# Antibody side chains at the surface of RsxB

A glutamate projects from a helix of the bacterial electron transport complex subunit RsxB, placing a negative charge beside largely nonpolar neighbours. This surface is the target for a ranked series of antibody Fv variants. Every structure is predicted, and every binding outcome is computed from those structures rather than measured.

Target sequence: MSRKNKGKNKVTVYPDWCKGCGICVEFCPGKVLGLSLEGKAVVEREEDCIRCGFCELHCPDFAIVVSDKEPMENGLSEKDAETAPPKKKAGKGA

Starting antibody: VH: QVQLQQSGPRLVRPSQTLSLTCAISGDSVNKDFSIWSWIRQSPSRGLEWLGRTLYRYYWSNKYAVSVESRITVNPDTSRNQFTLQLNSVTPEDTALYYCARRHLDYSSGVYFDYWGQGTLVTVSS VL: QSALTQPASVSGSPGQSITISCTGTSSDVRGLKYVHWYQQHPDKAPKVLLYEVSKRASGVSSRFSGSKSGNTASLTISGLQAEDQADYHCQSNGRNNNLVFGGGTKLTVL

Modelled complex:
């Protein structure tokens, strides 16, 4: 496993979809995900994500997306992601 | 078939360390998606999850808040086993101790599917 | 006190149906979609019966069924048999993804 992917990933959780099963928290190798006080998945250590794919594949609620981090542009895209279902972003490379 | 065989002393004095071993056959302690846990049972608290270890790129440990400062769970790949160490025990740590596995099965969920035979540990002078 | 509350005991006669409840008693228990049930005979380790509320583990009789309403999960045993006399435990996830067991229910078959 390569740690070269650290720092390149944006991890987005949609809490209205999440039912709180805890599977993603249990198996996250970077401890990226934790549980909020409401028992929903929450991003705690985004920079430690190695993009193993587990949380996207095994979330029974389809509440988690891992995407490429945006380039160093100072837009307001973070606010757009907080209230919307997952969107496919126009990708960088590939 | 997975089997868990427990061993360790059944009498421990207060303030000492309780140490138990769980030997695994039919699976590997470092198998992906397998979670190796310790659970104890007493009349006053029923079943109580204590902690677990698992391997997914790295060894990862998680412990119940109630014992977090005193517990260590150690995997041993060369012997295919994992151990419980509980420090500074008191008579309230007297319980029937189990090791158990959870395994992610895409069709059947993540529950404790294999248990050791249980070890009754008494903490007494 | 456990964050999952079960009755301490229940009883029934052979052939009857009984139900054992498991109720989340605080904000520490997340929606009981992922409740598991274990049967434990005397001097034996627990054995899974149901997972994810209502799915039966391999080899478990259809006499065992599960359901959930609100913050209460239920295990129902129909056609009660003497061999069903045992302790029954519910299990779910608590705060910080620690695992939580209910206090257990002793079923007596009269």
């Amino acid at each position: 496993m390569s740690r070269k992917n650290k720092g390149k990933n944006k991890v987005t959780v949609y809490p209205d979809w999440c039912k709180g099963c805890g599977i993603c928290v249990e198996f996250c190798p970077g401890k990226v995900l934790g549980l909020s006080l409401e028992g929903k998945a929450v991003v705690e250590r985004e920079e430690d994500c190695i993009r193993c794919g587990f949380c996207e594949l095994h979330c029974p609620d389809f509440a988690i997306v891992v995407s490429d981090k945006e380039p160093m542009e100072n837009g307001l895209s973070e606010k757009d992601a907080e209230t919307a279902p997952p969107k496919k972003k126009a990708g960088k490379g590939a | 078939q997975v089997q868990l065989q427990q061993s360790g002393p059944r009498l421990v004095r207060p303030s000492q360390t309780l140490s138990l071993t769980c030997a695994i056959s039919g699976d590997s302690v470092n198998k992906d998606f397998s979670i190796w846990s310790w659970i104890r049972q007493s009349p006053s608290r029923g079943l109580e999850w204590l902690g677990r270890t698992l391997y997914r790129y790295y060894w990862s440990n998680k412990y119940a808040v109630s014992v977090e400062s005193r517990i260590t769970v150690n995997p041993d790949t060369s012997r295919n086993q994992f151990t419980l160490q509980l420090n500074s025990v008191t008579p309230e740590d007297t319980a029937l101790y189990y090791c158990a596995r959870r395994h992610l099965d895409y069709s059947s969920g993540v529950y404790f599917d294999y248990w050791g035979q249980g070890t009754l540990v008494t903490v007494s002078s | 006190q456990s964050a999952l509350t079960q009755p301490a005991s229940v009883s029934g006669s052979p052939g009857q149906s009984i139900t054992i409840s498991c109720t989340g008693t605080s904000s520490d228990v997340r929606g009981l979609k992922y409740v598991h049930w274990y049967q434990q005979h005397p001097d034996k380790a627990p054995k899974v019966l149901l997972y994810e509320v209502s799915k039966r583990a391999s080899g478990v009789s259809s006499r065992f069924s599960g359901s959930k309403s609100g913050n209460t999960a239920s295990l129902t045993i129909s056609g009660l048999q003497a061999e069903d006399q045992a302790d029954y435990h519910c299990q779910s996830n608590g705060r910080n993804n620690n695992l939580v067991f209910g206090g257990g229910t002793k079923l007596t078959v009269l």

Numbering runs sequentially along each chain. Each candidate is built on and compared with the current lead, initially the starting antibody.

## Light-chain Y34L + N93F

Light-chain Tyr34 rests against target Cys21, whose backbone hydrogen-bonds to light-chain Asn93. Should we worry about replacing both?

Result: No, predicted binding is about the same, and the current lead stays. Leu34 still touches Cys21, while Phe93 finds no lasting partner, suggesting that the hydrogen bond is dispensable here.

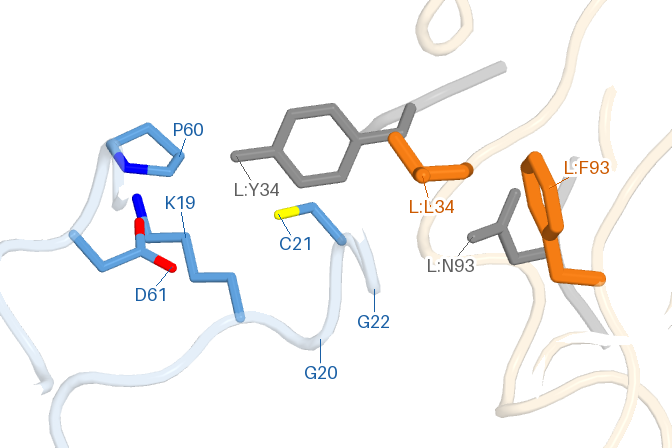
Light-chain Y34L + N93F near target Cys21, with old side chains gray, new ones orange and target residues blue. In every panel, a dashed line is a polar contact in that particular model; the text goes by what most predictions agree on, which may be fewer bonds.

## Heavy-chain R102Y

Heavy-chain Arg102 forms a salt bridge with target Glu26. What is the binding outcome with tyrosine?

Result: A large predicted reduction, so arginine stays. The variant cannot be placed reliably on the target, plausibly because a neutral ring cannot replace the charge pairing.

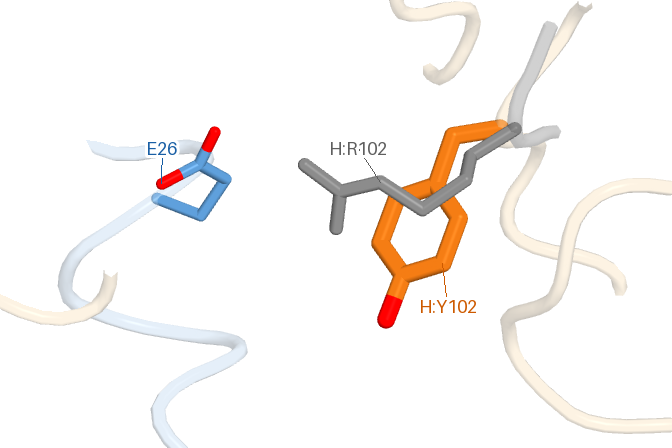
Heavy-chain R102Y beside target Glu26.

## Light-chain N93R

Light-chain Asn93, in CDR-L3, hydrogen-bonds to the backbone of target Cys21. Is there any binding penalty for arginine?

Result: None; the prediction improves, and this becomes the current lead. Arg93 keeps the backbone bond, touches target Gly22 and forms a salt bridge with Glu26. Its reach and positive charge probably explain the gain.

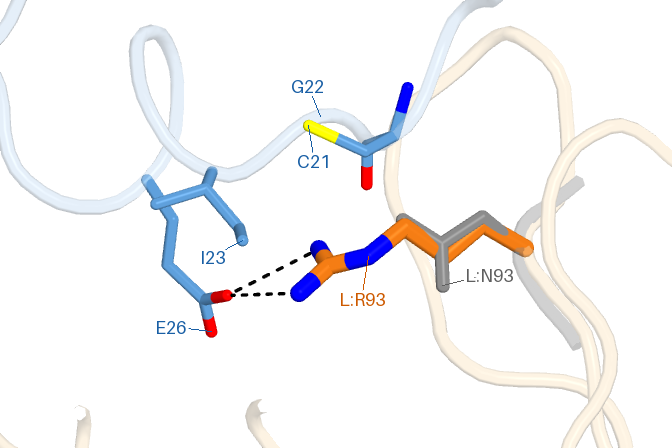
Light-chain N93R with target Cys21, Gly22 and Glu26.

## Heavy-chain I35H

Heavy-chain Ile35, in CDR-H1, lies against target Glu26 and Phe27. What should we expect histidine to do to binding?

Result: Weaken it greatly, by prediction, so isoleucine stays. No dependable bound arrangement emerges. A polar ring may fit poorly where a branched hydrocarbon meets Phe27.

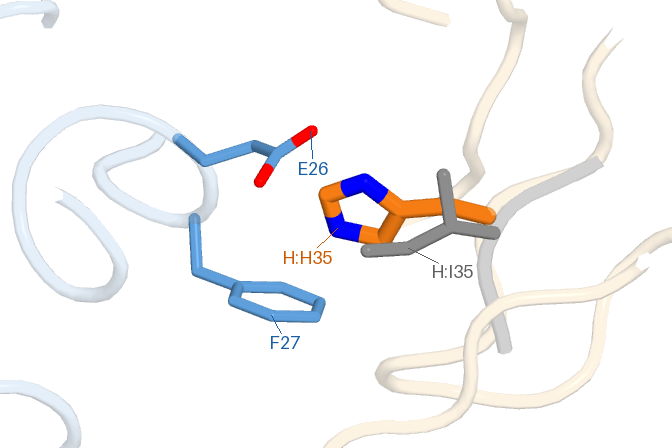
Heavy-chain I35H overlaid on the current lead's pose, near target Glu26 and Phe27.

## Heavy-chain R102Q + light-chain K33G

Heavy-chain Arg102 pairs with target Glu26, while light-chain Lys33 touches target Lys19 and Gly20. Do these changes improve the fit?

Result: No, modelled binding is far worse, with no trustworthy placement, and both are dropped. Losing the salt bridge is a likely cause, given R102Y, but K33G may contribute.

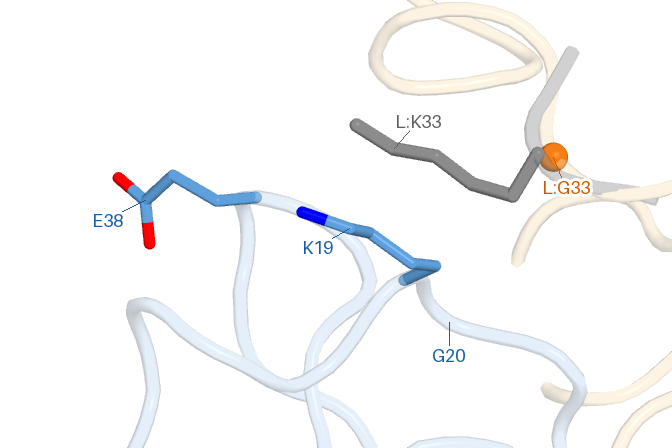
Light-chain K33G overlaid on the current lead's pose, near target Lys19, Gly20 and Glu38.

## Heavy-chain V110Y + light-chain G94L

Heavy-chain Val110 contacts target Ile23, and light-chain Gly94 grazes target Leu35. Is enlarging both a cause for concern?

Result: No, computed binding hardly moves, and neither is kept. Tyr110 adds contact with target Phe27 and a hydrogen bond to Glu26, while Leu94 has no consistent partner. Extra contacts need not bring a gain.

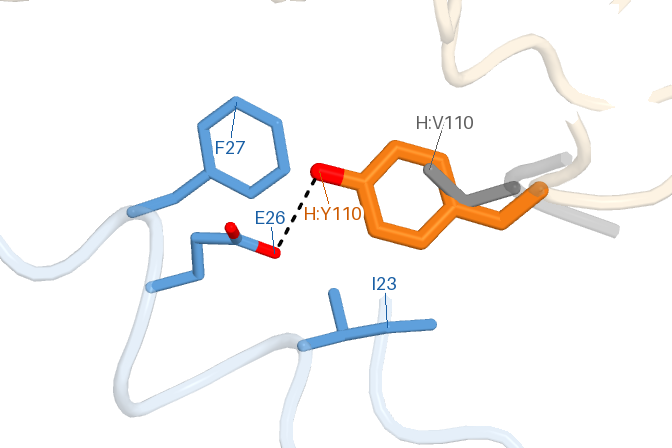
Heavy-chain V110Y with target Ile23, Glu26 and Phe27.

## Heavy-chain R56F

Heavy-chain Arg56, in CDR-H2, lies against target Phe27 and Phe54. How does binding fare with phenylalanine?

Result: It is predicted to improve, making this the current lead. Phe56 keeps those contacts and reaches target Pro29 and Cys52. An uncharged ring probably suits this hydrophobic patch better than arginine does.

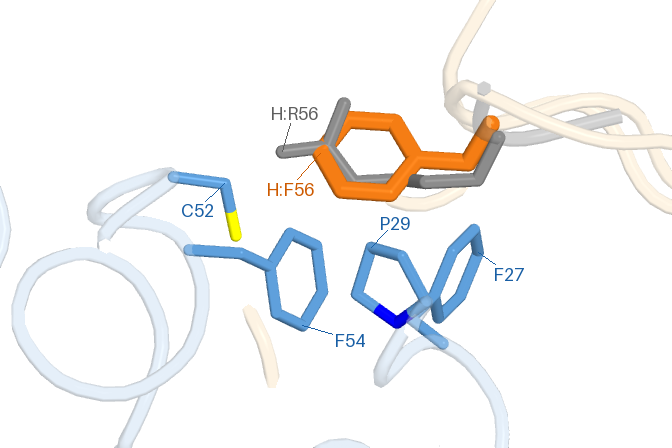
Heavy-chain R56F among target Phe27, Pro29, Cys52 and Phe54.

## Heavy-chain F56S

Heavy-chain Phe56 covers target Phe27, Pro29, Cys52 and Phe54. Does serine carry a penalty?

Result: Yes, a predicted penalty, so phenylalanine stays. Ser56 touches only Phe27 and hydrogen-bonds to its backbone, which apparently cannot repay the lost nonpolar packing.

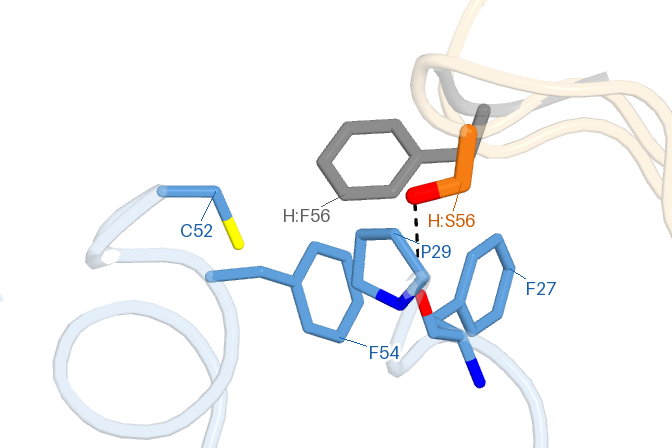
Heavy-chain F56S among target Phe27, Pro29, Cys52 and Phe54.

## Heavy-chain L54Y + light-chain N97L

Heavy-chain Leu54 touches target Phe27. Light-chain Asn97 hydrogen-bonds to the backbone of target Gly22 and contacts Leu35. What effect on binding, if any, would you expect?

Result: The prediction weakens, and neither is kept. Tyr54 gains a bond to the backbone of target Glu26, while Leu97 trades its hydrogen bond for contact with target Val25 and Glu26. Either the added bulk or the lost bond could be responsible.

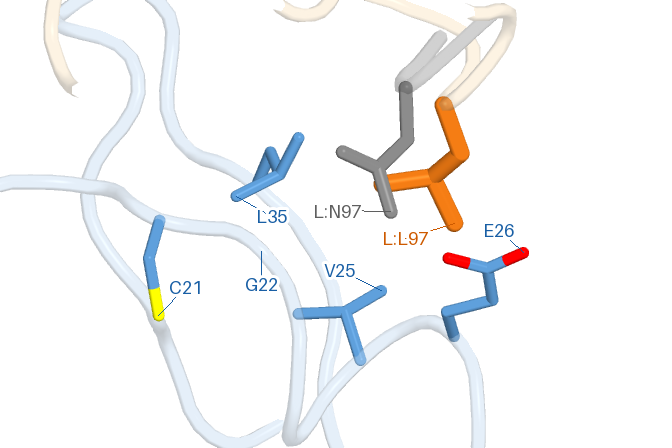
Light-chain N97L with target Gly22, Val25, Glu26 and Leu35.

## Heavy-chain L104S + light-chain R30H

Heavy-chain Leu104, in CDR-H3, meets target Ile23, Phe54 and His58, while light-chain Arg30 touches target Gly39. Does this pair improve complementarity?

Result: Yes, predicted binding improves, and both enter the current lead. Ser104 still touches Phe54 and hydrogen-bonds to His58, while His30 only brushes target Leu37. The new bond may help, but neither change is tested alone.

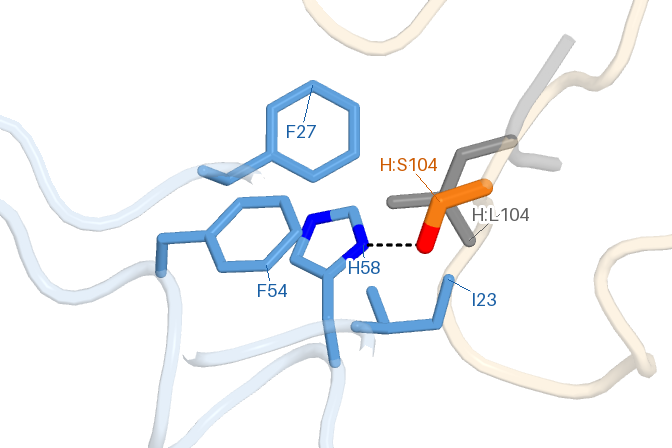
Heavy-chain L104S with target Ile23, Phe54 and His58.

## Heavy-chain L54F

Heavy-chain Leu54, in CDR-H2, sits against target Phe27. Should we worry about phenylalanine here?

Result: Yes, binding is predicted to worsen sharply, so leucine stays. The new ring also reaches target Phe54, but the antibody shifts and heavy-chain Phe56 loses target Phe27. The ring may crowd its neighbours.

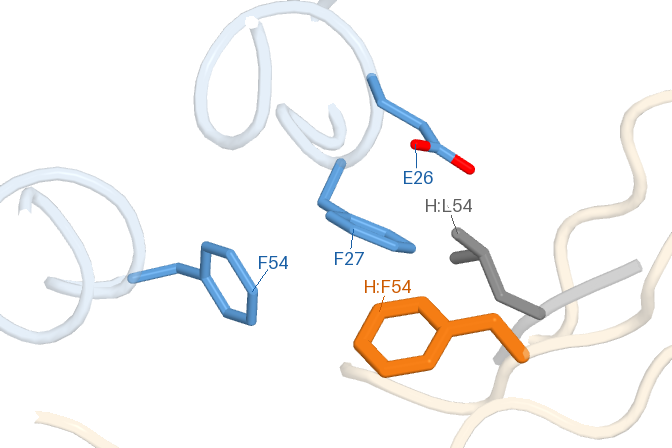
Heavy-chain L54F with target Glu26, Phe27 and Phe54.

## Heavy-chain Y58S + R102Q

Heavy-chain Tyr58 touches target Met1 and Pro29, hydrogen-bonding to the latter's backbone, and heavy-chain Arg102 pairs with target Glu26. What happens to binding?

Result: A predicted reduction, so both are dropped. Ser58 only skims Met1, and Gln102 holds no stable contact. The missing salt bridge probably matters, though its share cannot be separated from the tyrosine's.

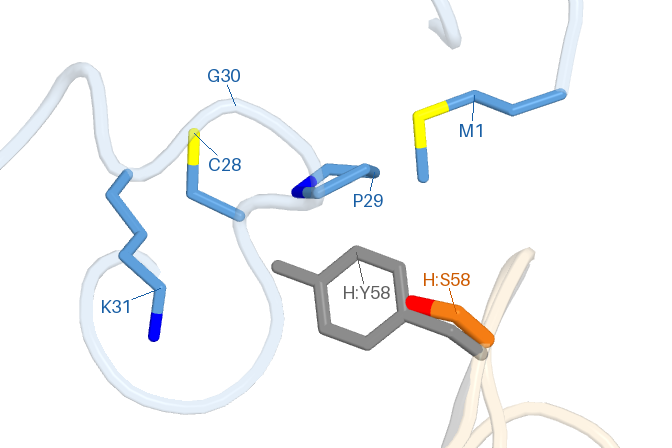
Heavy-chain Y58S near target Met1 and Pro29.

## Heavy-chain L54H

Heavy-chain Leu54 offers target Phe27 a nonpolar surface. Is there a cost to histidine?

Result: Yes, computed binding falls, and leucine stays. His54 touches both Phe27 and target Glu26, so contacts alone do not explain the loss. Alongside the other rings tried here, it suggests that leucine's shape fits better.

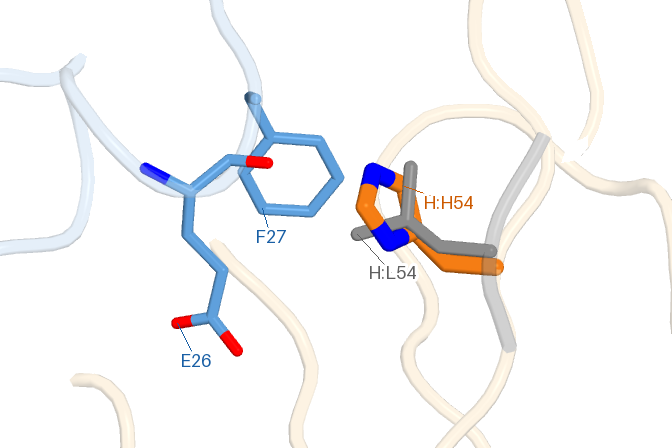
Heavy-chain L54H beside target Glu26 and Phe27.

## Heavy-chain F33Q

Heavy-chain Phe33, in CDR-H1, leans on target Phe54 and His58. What would you expect from glutamine?

Result: Weaker predicted binding, so phenylalanine stays. Gln33 keeps His58 but loses Phe54, and a flexible amide is probably a poor substitute for ring-to-ring packing.

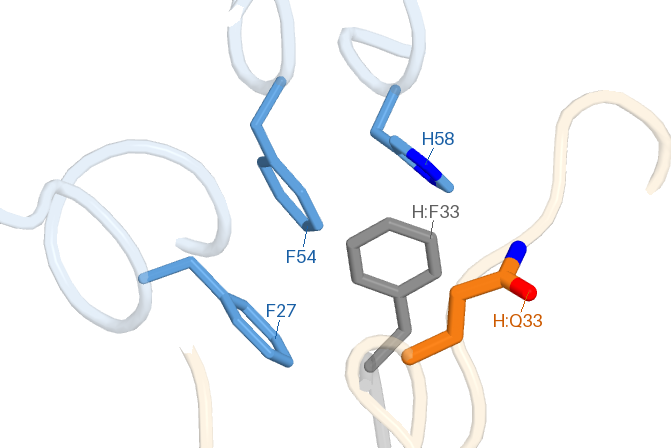
Heavy-chain F33Q with target Phe27, Phe54 and His58.

## Heavy-chain S104Y

Heavy-chain Ser104 touches target Phe54 and hydrogen-bonds to His58. Does tyrosine make a better match?

Result: No, modelled binding worsens, and serine stays. Tyr104 keeps both interactions and adds target Ile23 and Phe27. However, heavy-chain Phe56 loses target Cys52, and heavy-chain Tyr58 loses its backbone bond, so the bulk may unsettle CDR-H2.

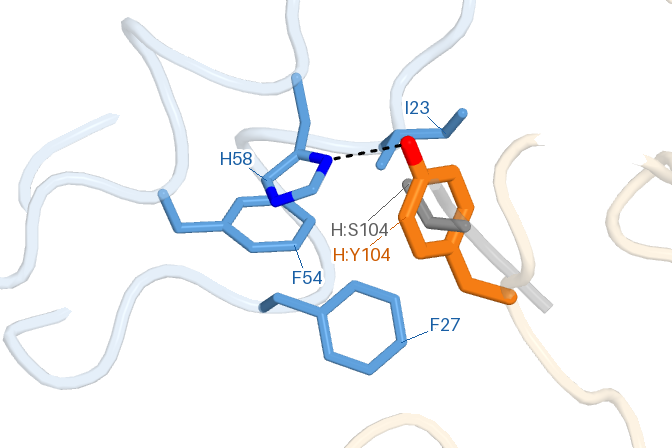
Heavy-chain S104Y among target Ile23, Phe27, Phe54 and His58.

## Heavy-chain Y106L

Heavy-chain Tyr106, in CDR-H3, rests on target Leu57 and His58. Is leucine a risk to binding?

Result: No, the prediction is about level, and the current lead stays. Leu106 touches the same residues, suggesting that nonpolar bulk suffices here.

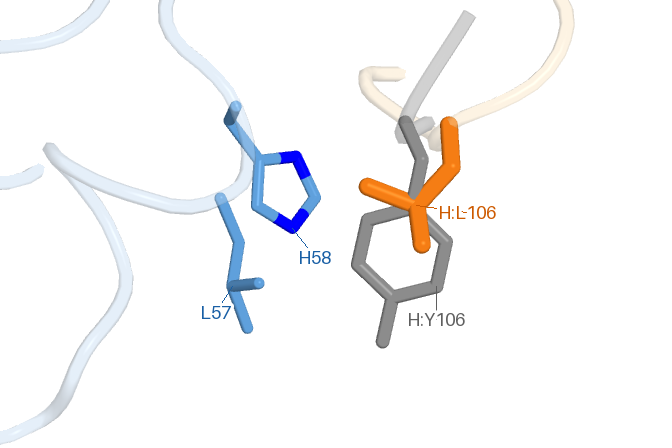
Heavy-chain Y106L beside target Leu57 and His58.

## Heavy-chain Y57G + S104L

Heavy-chain Tyr57 spans target Pro29, Ile50 and Cys52, while heavy-chain Ser104 bonds to target His58. What is the binding outcome?

Result: A large predicted reduction, and neither is kept. Gly57 makes no lasting contact, and Leu104 regains target Ile23 but lacks the hydrogen bond. Earlier leads carry Leu104, so losing the tyrosine ring may matter more, though no variant isolates it.

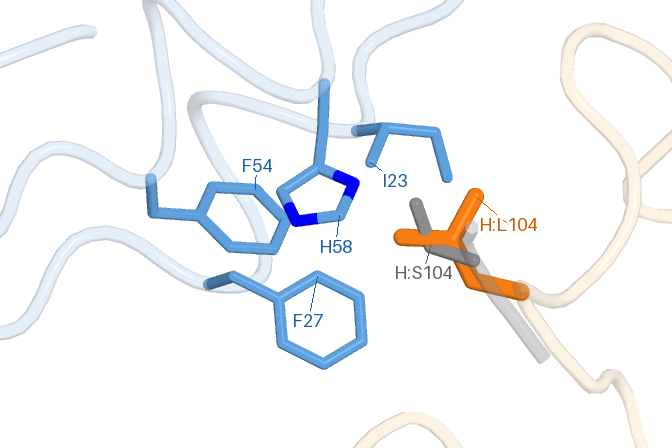
Heavy-chain S104L with target Ile23, Phe54 and His58.

## The overall best design

The best design carries heavy-chain R56F + L104S and light-chain R30H + N93R. Its predicted binding is far better than the starting antibody's, with moderate confidence in the modelled interface.

Final antibody: VH: QVQLQQSGPRLVRPSQTLSLTCAISGDSVNKDFSIWSWIRQSPSRGLEWLGRTLYFYYWSNKYAVSVESRITVNPDTSRNQFTLQLNSVTPEDTALYYCARRHSDYSSGVYFDYWGQGTLVTVSS VL: QSALTQPASVSGSPGQSITISCTGTSSDVHGLKYVHWYQQHPDKAPKVLLYEVSKRASGVSSRFSGSKSGNTASLTISGLQAEDQADYHCQSRGRNNNLVFGGGTKLTVL

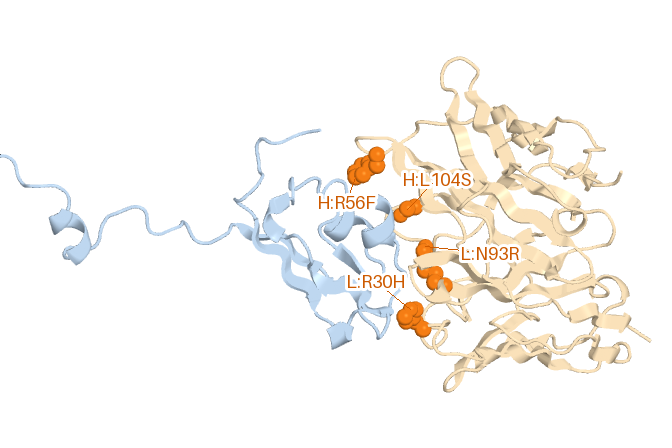
The final complex, with the target pale blue, the antibody pale orange and side chains that differ from the start as orange spheres.

## What this target wants from a binder

The predictions favor positive charge around target Glu26, supplied by heavy-chain Arg102, light-chain Arg93 and the untested heavy-chain Arg52. They also favor aromatic cover over target Phe27, Pro29, Cys52 and Phe54, from heavy-chain Phe33, Phe56 and probably Tyr57. Beside Phe27, aliphatic heavy-chain Ile35 and Leu54 fare better than every ring tried.

Paired changes give more tentative support to hydrogen bonds from heavy-chain Ser104 to target His58, and from heavy-chain Tyr58 and light-chain Asn97 to the target backbone.

On the heavy chain, the predictions argue against neutralizing Arg102, putting rings at positions 35, 54 or 104, and trading the aromatics at 33 or 56 for polar side chains.